# Fitting a helical minibinder to YwnA

A mostly helical site on YwnA, an HTH-type transcriptional regulator from Elizabethkingia, posed a problem of mixed chemistry. Aliphatic and aromatic side chains lay among polar and charged ones, so a partner had to cover nonpolar surface without stranding groups that prefer water.

Target sequence: MLNNLRFATAIHILVLLEKNPEVWMSSEYIAGSINVNPVVVRKEIKNLKALGYIQSKEGKGGGAKLATDAGKITLAAIYRSVSEDQKGKLNSPNPACPVGRQINEHLTDLYEEINRKTEEVLGQYTLENYSKQFK

Starting binder, 63 residues with two helices: SPKAIEDAIHNFFKDAEDIVFEFKEEVKENAESEEDFRRAKEKRSREFEKKYQEFLEKMKAAQ

Predicted complex (target, then binder):
């Protein structure tokens, strides 16, 4: 399953951090800047930290920074992370049902085709070259 | 332009979601055999290929 909102949120967070590399940026400040609920921002920061793209510092003066060179982060890797979460939530209502199994098999094939081609294009974009479009 | 690239990606994701939705609806209402499922999936793959080519063109033009 494609998740346009999660992808857009993750990319907006990363662009903001790339443009402010010397600042430990709080999740509240990020949320205000990209107009997204702080709970959602913290969730995406946790995911991006698990991927190794963001580092965080707790306490006064803490926040988030990039942990990886922006030229080594592809949009494809971000897309893959959000699409993997959605794929795991699609279950057959009845796995013993022959019609239900056939739908799941063909649906999985279609998702895999879509994801492969999407990743092919998004893999041509790094956070670095994508971010150059923003001031 | 930044907005043109963002719009192209957004619209492409929406088109892909619509294609998956159309597959699900077609097979739910009309498919009775493996051949029916295969044919429906192949139709959606062709539609997706068209949207993919449109997406490539929009991304190139948005530079």
């Amino acid at each position: 399953m494609l998740n346009n909102l999660r992808f857009a949120t993750a990319i907006h967070i990363l662009v903001l951090l790339e443009k402010n590399p010397e600042v430990w940026m709080s999740s509240e400040y990020i949320a205000g800047s990209i107009n997204v609920n702080p709970v959602v921002v913290r969730k995406e920061i946790k995911n991006l930290k698990a991927l190794g793209y963001i580092q965080s510092k707790e306490g006064k003066g803490g926040g988030a920074k990039l942990a990886t060179d922006a030229g080594k982060i592809t949009l494809a890797a971000i897309y893959r992370s959000v699409s993997e979460d959605q794929k795991g939530k699609l279950n057959s209502p009845n796995p013993a049902c022959p019609v239900g199994r056939q739908i799941n098999e063909h649906l999985t094939d279609l998702y895999e085709e879509i994801n492969r081609k999407t990743e092919e294009v998004l893999g041509q974009y790094t956070l670095e070259n994508y971010s150059k479009q923003f001031k | 332009s930044p907005k043109a690239i963002e719009d192209a990606i957004h619209n492409f994701f929406k088109d892909a979601e619509d294609i998956v939705f159309e597959f699900k609806e077609e097979v739910k209402e009309n498919a009775e055999s493996e051949e029916d499922f295969r044919r429906a999936k192949e139709k959606r793959s062709r539609e997706f290929e068209k949207k993919y080519q449109e997406f490539l063109e929009k991304m190139k033009a948005a530079q």

Every structure and binding change described here was computed, not measured. Each mutant carried several swaps and was compared with the reference, the best design up to that point.

## Mutant 1

The binder was changed by p.Lys41Arg/p.Arg44His, and predicted binding improved. On helix 2, Lys41 had only packed against target His106 and Asp109. Arg41 kept the histidine contact and formed a salt bridge with Asp109, plausibly through its broad guanidinium group. His44 largely gave up arginine's packing on target Leu110. Both swaps entered the reference.

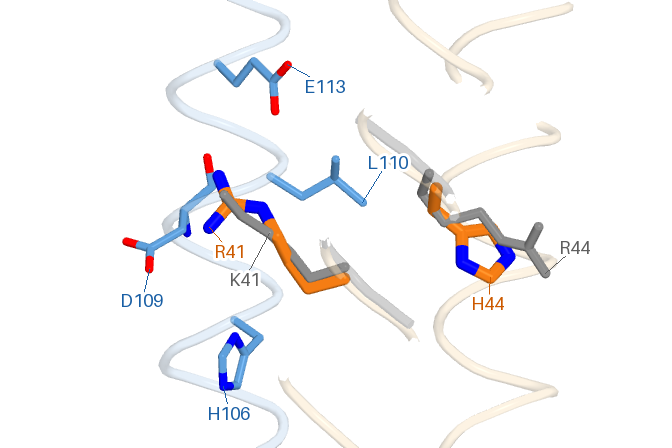
The p.Lys41Arg/p.Arg44His swaps near target His106, Asp109, Leu110 and Glu113, with old side chains gray, new ones orange and target residues blue. Only one of the repeated predictions is pictured each time, with dashes for its possible hydrogen bonds; the text goes by what most predictions agree on, which may be fewer bonds.

## Mutant 2

The swaps p.Ile9Leu/p.Leu56Met made the binder a worse predicted partner. Ile9 on helix 1 had packed against target Phe7 and Leu122, which leucine only grazed. Met56 preserved the contact with target Val121, so the shifted branch at position 9 seemed the likelier cause.

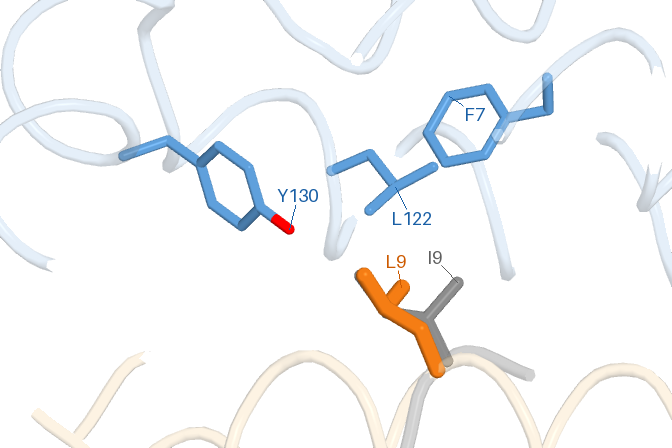
The p.Ile9Leu swap beside target Phe7, Leu122 and Tyr130.

## Mutant 3

The p.Pro2Met/p.His10Thr/p.Phe13Thr/p.Arg41Val variant was predicted to bind far less tightly than the reference. Phe13 on helix 1 had covered target Asn4, Phe7 and Tyr79, whereas the small threonine reached only Leu2. Thr10 lost the hydrogen bond to target Asn4, and Val41 the salt bridge to Asp109. These losses apparently outweighed Met2's new contacts, including a backbone hydrogen bond to target Tyr130.

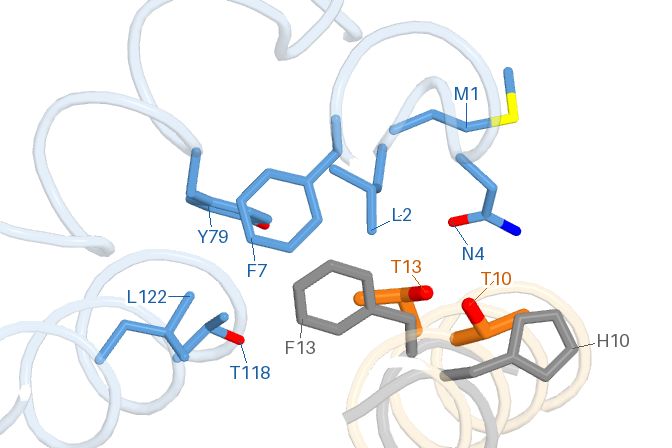
The p.Phe13Thr/p.His10Thr swaps, with target residues including Leu2, Asn4, Phe7 and Tyr79.

## Mutant 4

After p.Glu6Ala/p.Glu34Arg/p.Glu49Tyr/p.Phe55Ser, computed binding fell sharply. Ala6 and Arg34 lost hydrogen bonds to target His12 and His106, respectively. Tyr49 escaped the like charge of target Glu113 but forfeited a salt bridge with Lys117, and the small, polar Ser55 abandoned target Val121. No single loss could be blamed.

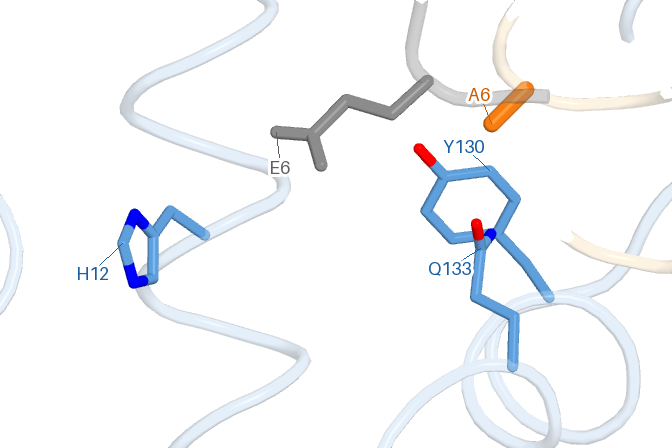
The p.Glu6Ala swap near target His12, Tyr130 and Gln133.

## Mutant 5

With p.Phe37Tyr/p.Phe48Ile/p.Glu49Arg/p.Met59Leu, the binder was expected to hold the target less well. Tyr37 lost packing on target Gln102 and His106. Phe48 had spanned target Glu113, Ile114 and Lys117, but isoleucine kept only Ile114. Arg49 switched its salt bridge from target Lys117 to Glu113, and Leu59 met Val121 instead of Tyr125. Thinner packing along helix 2 probably contributed.

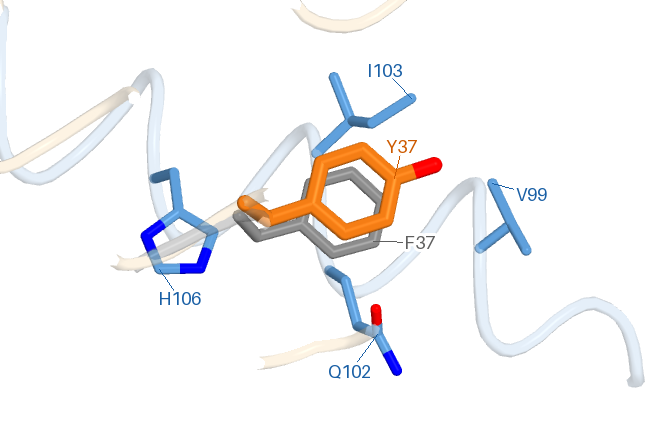
The p.Phe37Tyr swap beside target Val99, Gln102, Ile103 and His106.

## Mutant 6

The modelled complex with p.Ala8Val/p.His10Phe/p.Phe37Ile/p.Leu56Lys was tighter than with the reference. Phe10 traded a hydrogen bond to target Asn4 for nonpolar packing on Phe7 and Ala8, one possible source of the gain. Ile37 retained target Val99, Gln102 and His106 but lost Ile103. Lys56 still packed on target Val121, and Val8 made no lasting contact. All four swaps were carried forward.

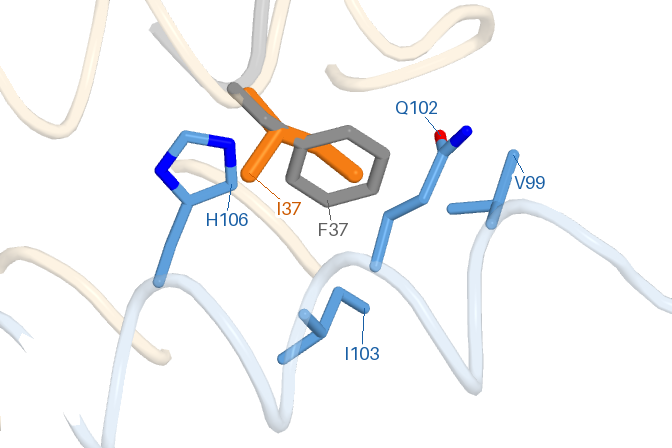
The p.Phe37Ile swap beside target Val99, Gln102, Ile103 and His106.

## Mutant 7

Changing the binder by p.Ile5Gln/p.Lys24Glu/p.Ala31Ser/p.Glu49Asp had little net effect on predicted binding. Gln5 replaced packing on target Tyr130 and Gln133 with a backbone hydrogen bond to Gln133. Glu24 still met target Leu107 despite its reversed charge, and loop residue Ser31 remained peripheral. The shorter Asp49 kept the bridge to target Lys117 without crowding Glu113. The reference stood.

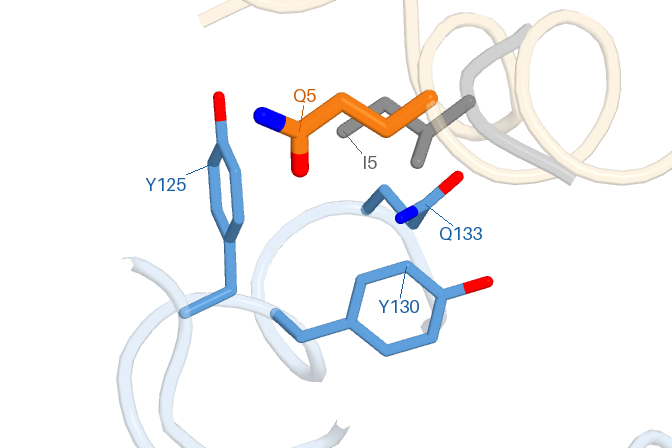
The p.Ile5Gln swap near target Tyr125, Tyr130 and Gln133.

## Mutant 8

The pair p.Glu17Asp/p.Ser33Lys left expected binding about the same. Shortening the acid at position 17 removed packing on target Leu2 and left a glancing contact with Met1. Position 33 only brushed the target with either residue. Both appeared to lie at the rim, and neither swap was kept.

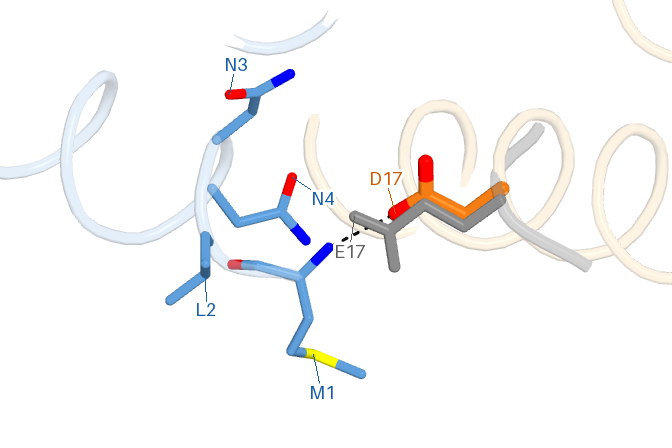
The p.Glu17Asp swap near target Met1, Leu2, Asn3 and Asn4.

## Mutant 9

The p.Ile9Ser/p.Val20Leu/p.Ala31Gly/p.Arg41Asn variant fared far worse than the reference in predicted binding. It could not be placed reliably on the target, so its contacts were unknown. Previously, Ile9 had packed on target Leu122, Val20 on Leu110 and Tyr111, and Arg41 had bridged Asp109 and Glu113. Removing both a hydrophobe and a positive charge may have been costly.

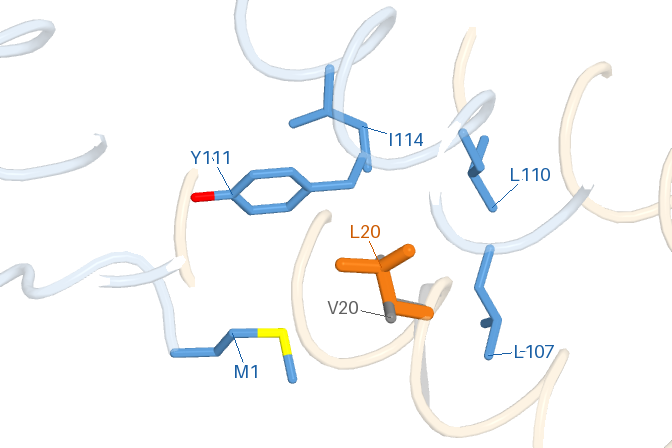
The p.Val20Leu swap, with target residues including Leu107, Leu110, Tyr111 and Ile114.

## Mutant 10

The binder received p.Ile9Tyr/p.Phe23Trp/p.Lys56Ser/p.Gln63Ile, and computed binding weakened. Tyr9 met target Phe7 instead of Leu122, and Ser56 nearly lost Val121. Trp23 added target Ile103 to phenylalanine's contacts with His106, Leu107 and Leu110, while the terminal Ile63 packed on Tyr125. The extra bulk apparently failed to offset the losses.

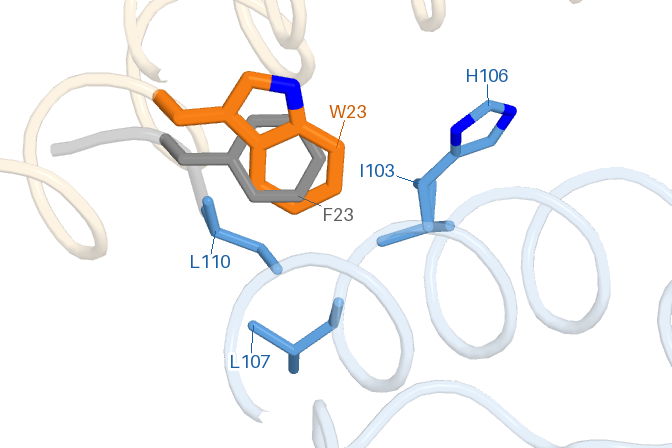
The p.Phe23Trp swap beside target Ile103, His106, Leu107 and Leu110.

## Mutant 11

The swaps p.Phe12Gln/p.Phe13Thr/p.Phe48Tyr/p.Phe55Leu made predicted binding much worse. Gln12 left target Thr118, and Thr13 again failed to reach Phe7 and Tyr79. Tyr48 retained target Ile114 and Lys117, and Leu55 retained Val121. The polar replacements on helix 1 therefore looked the more damaging, although neither was tested alone.

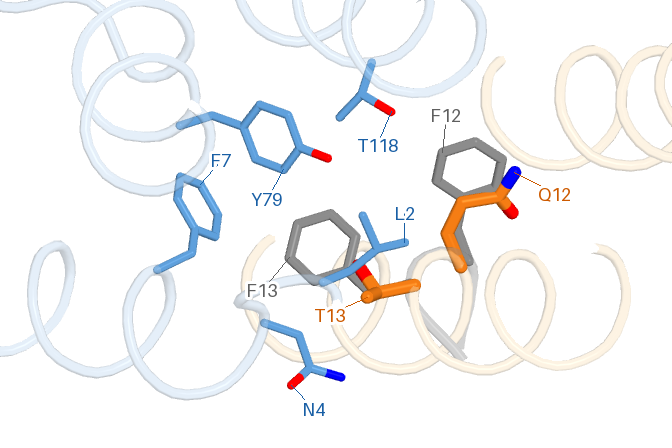
The p.Phe13Thr/p.Phe12Gln swaps near target Leu2, Asn4, Phe7, Tyr79 and Thr118.

## Mutant 12

The p.Pro2Lys/p.Phe10His/p.Val20Ala/p.Arg38Glu variant was modelled to bind about as tightly as the reference, which was retained. His10 regained its hydrogen bond to target Asn4 in place of packing on Phe7 and Ala8, suggesting that either arrangement could serve. Ala20 kept target Tyr111 but lost Leu110, Lys2 kept Phe134 but lost Gln133, and Glu38 drew away from His106. These contacts seemed dispensable in this combination.

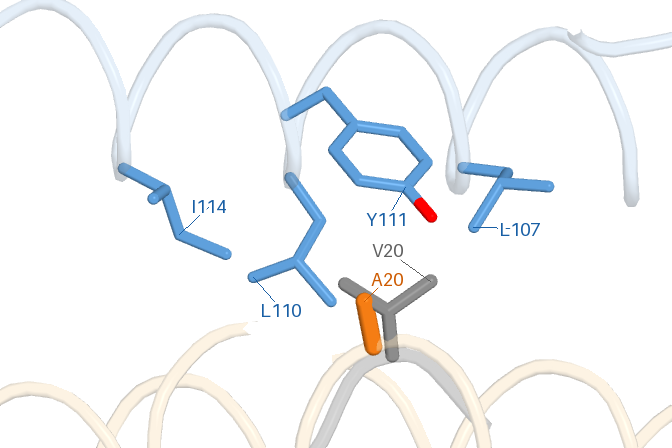
The p.Val20Ala swap near target Leu107, Leu110, Tyr111 and Ile114.

## Mutant 13

Introducing p.Glu17Asn/p.Phe23Ile impaired predicted binding. Asn17 kept its packing on target Leu2, bonded to that residue's backbone and also reached Met1. Ile23 lost target His106 and only skimmed Leu107 and Leu110. The short, branched side chain probably could not fill the space that the ring had occupied.

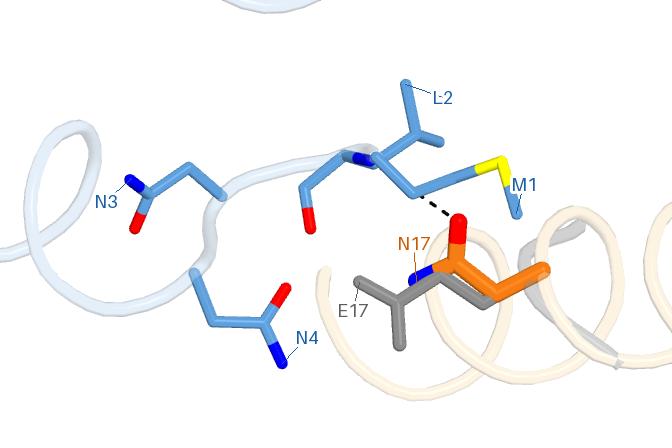
The p.Glu17Asn swap near target Met1, Leu2, Asn3 and Asn4.

## Mutant 14

With p.Phe13Met/p.Ala16Val/p.Glu34Arg/p.Arg41Met, the binder was again expected to bind less well. Met13 preserved phenylalanine's partners, Val16 stayed on target Ile114, and Arg34 added a backbone hydrogen bond to Gln102. The uncharged Met41 packed on target His106 and Leu110 but surrendered both salt bridges, to Asp109 and Glu113. This was the most evident loss.

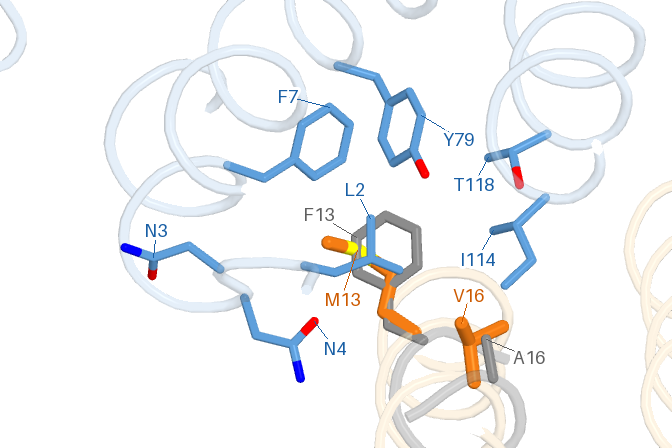
The p.Phe13Met/p.Ala16Val swaps, with target residues including Asn4, Phe7, Tyr79 and Ile114.

## Mutant 15

The computed complex with p.Phe23Met/p.Glu34Asn was about as tight as with the reference. Unlike isoleucine, the long, flexible Met23 maintained packing on target His106, Leu107 and Leu110, suggesting that reach mattered more than aromaticity. Asn34 still lay against target Gln102. Neither swap was adopted.

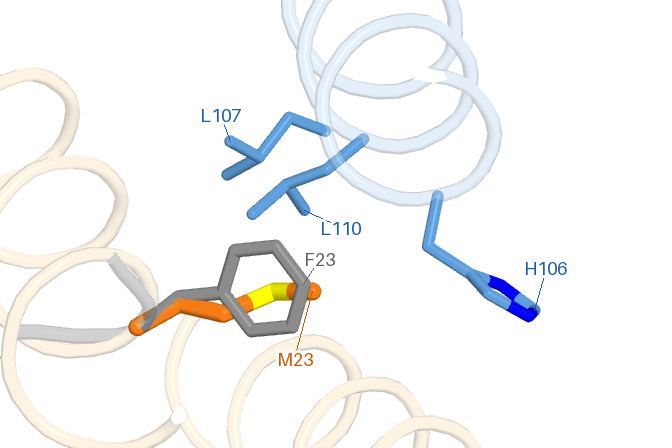
The p.Phe23Met swap beside target His106, Leu107 and Leu110.

## Mutant 16

The binder was changed by p.Ile5Met/p.Glu6Lys/p.Lys24Met/p.Arg38Lys, and predicted binding strengthened. Met5 added target Tyr125 and Asn129 to isoleucine's contacts with Tyr130 and Gln133. Lys6 exchanged a hydrogen bond to target His12 for packing on Tyr130 and Phe134, while binder Pro2 lost its contacts. Met24 covered target Ile103 as well as Leu107, and Lys38 stayed on His106. Broader packing at both ends of helix 1 plausibly explained the gain, and all four swaps were kept.

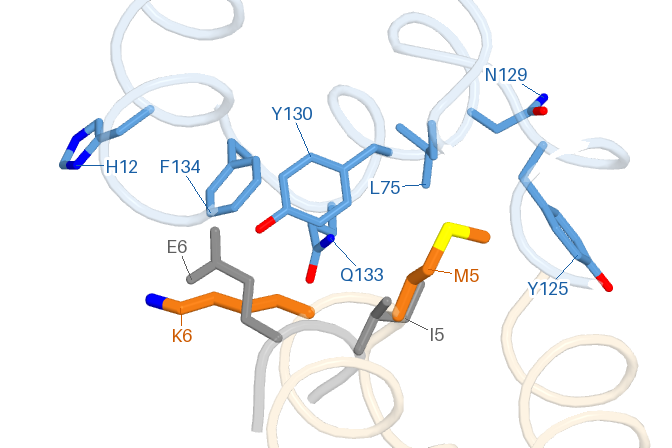
The p.Ile5Met/p.Glu6Lys swaps, with target residues including His12, Tyr125, Asn129, Tyr130, Gln133 and Phe134.

## The final design and what the target favored

The best design combined mutants 1, 6 and 16. It had a confidently modelled interface and was predicted to bind far better than the starting binder.

Final sequence: SPKAMKDVIFNFFKDAEDIVFEFMEEVKENAESEEDIKRAREKHSREFEKKYQEFKEKMKAAQ

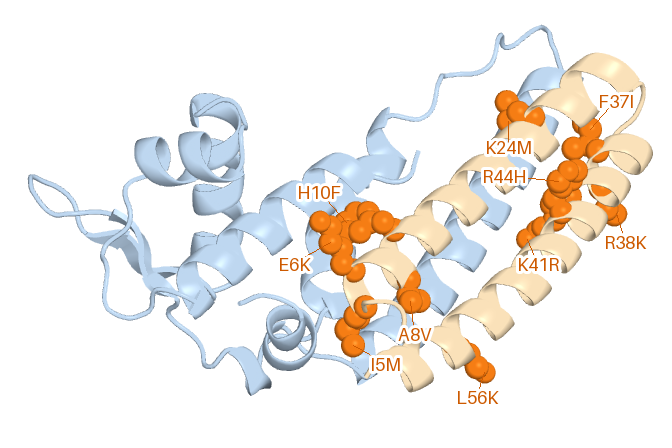
The final complex, with the target pale blue, the binder pale orange and side chains that differed from the start as orange spheres.

Because swaps came in groups, the preferences at single positions remained inferences. The predictions favored a hydrophobic face on binder helix 1: Ile9 against target Leu122, Phe12 against Thr118, Phe13 across Phe7 and Tyr79, and phenylalanine or methionine at 23 against His106, Leu107 and Leu110. Methionines at binder positions 5 and 24 extended that face.

On helix 2, they favored Arg41 opposite target Asp109 and Glu113, an acid at 49 facing Lys117, Phe48 over Ile114 and Phe55 over Val121. Binder positions 17, 33 and 38 appeared more forgiving.

The changes to avoid, judging by the predictions, were polar replacements for the binder's phenylalanines at 12, 13 and 55, a short branched residue at 23 and loss of the positive charge at 41. At position 9, every alternative tried, even the isomeric leucine, came with weaker predicted binding.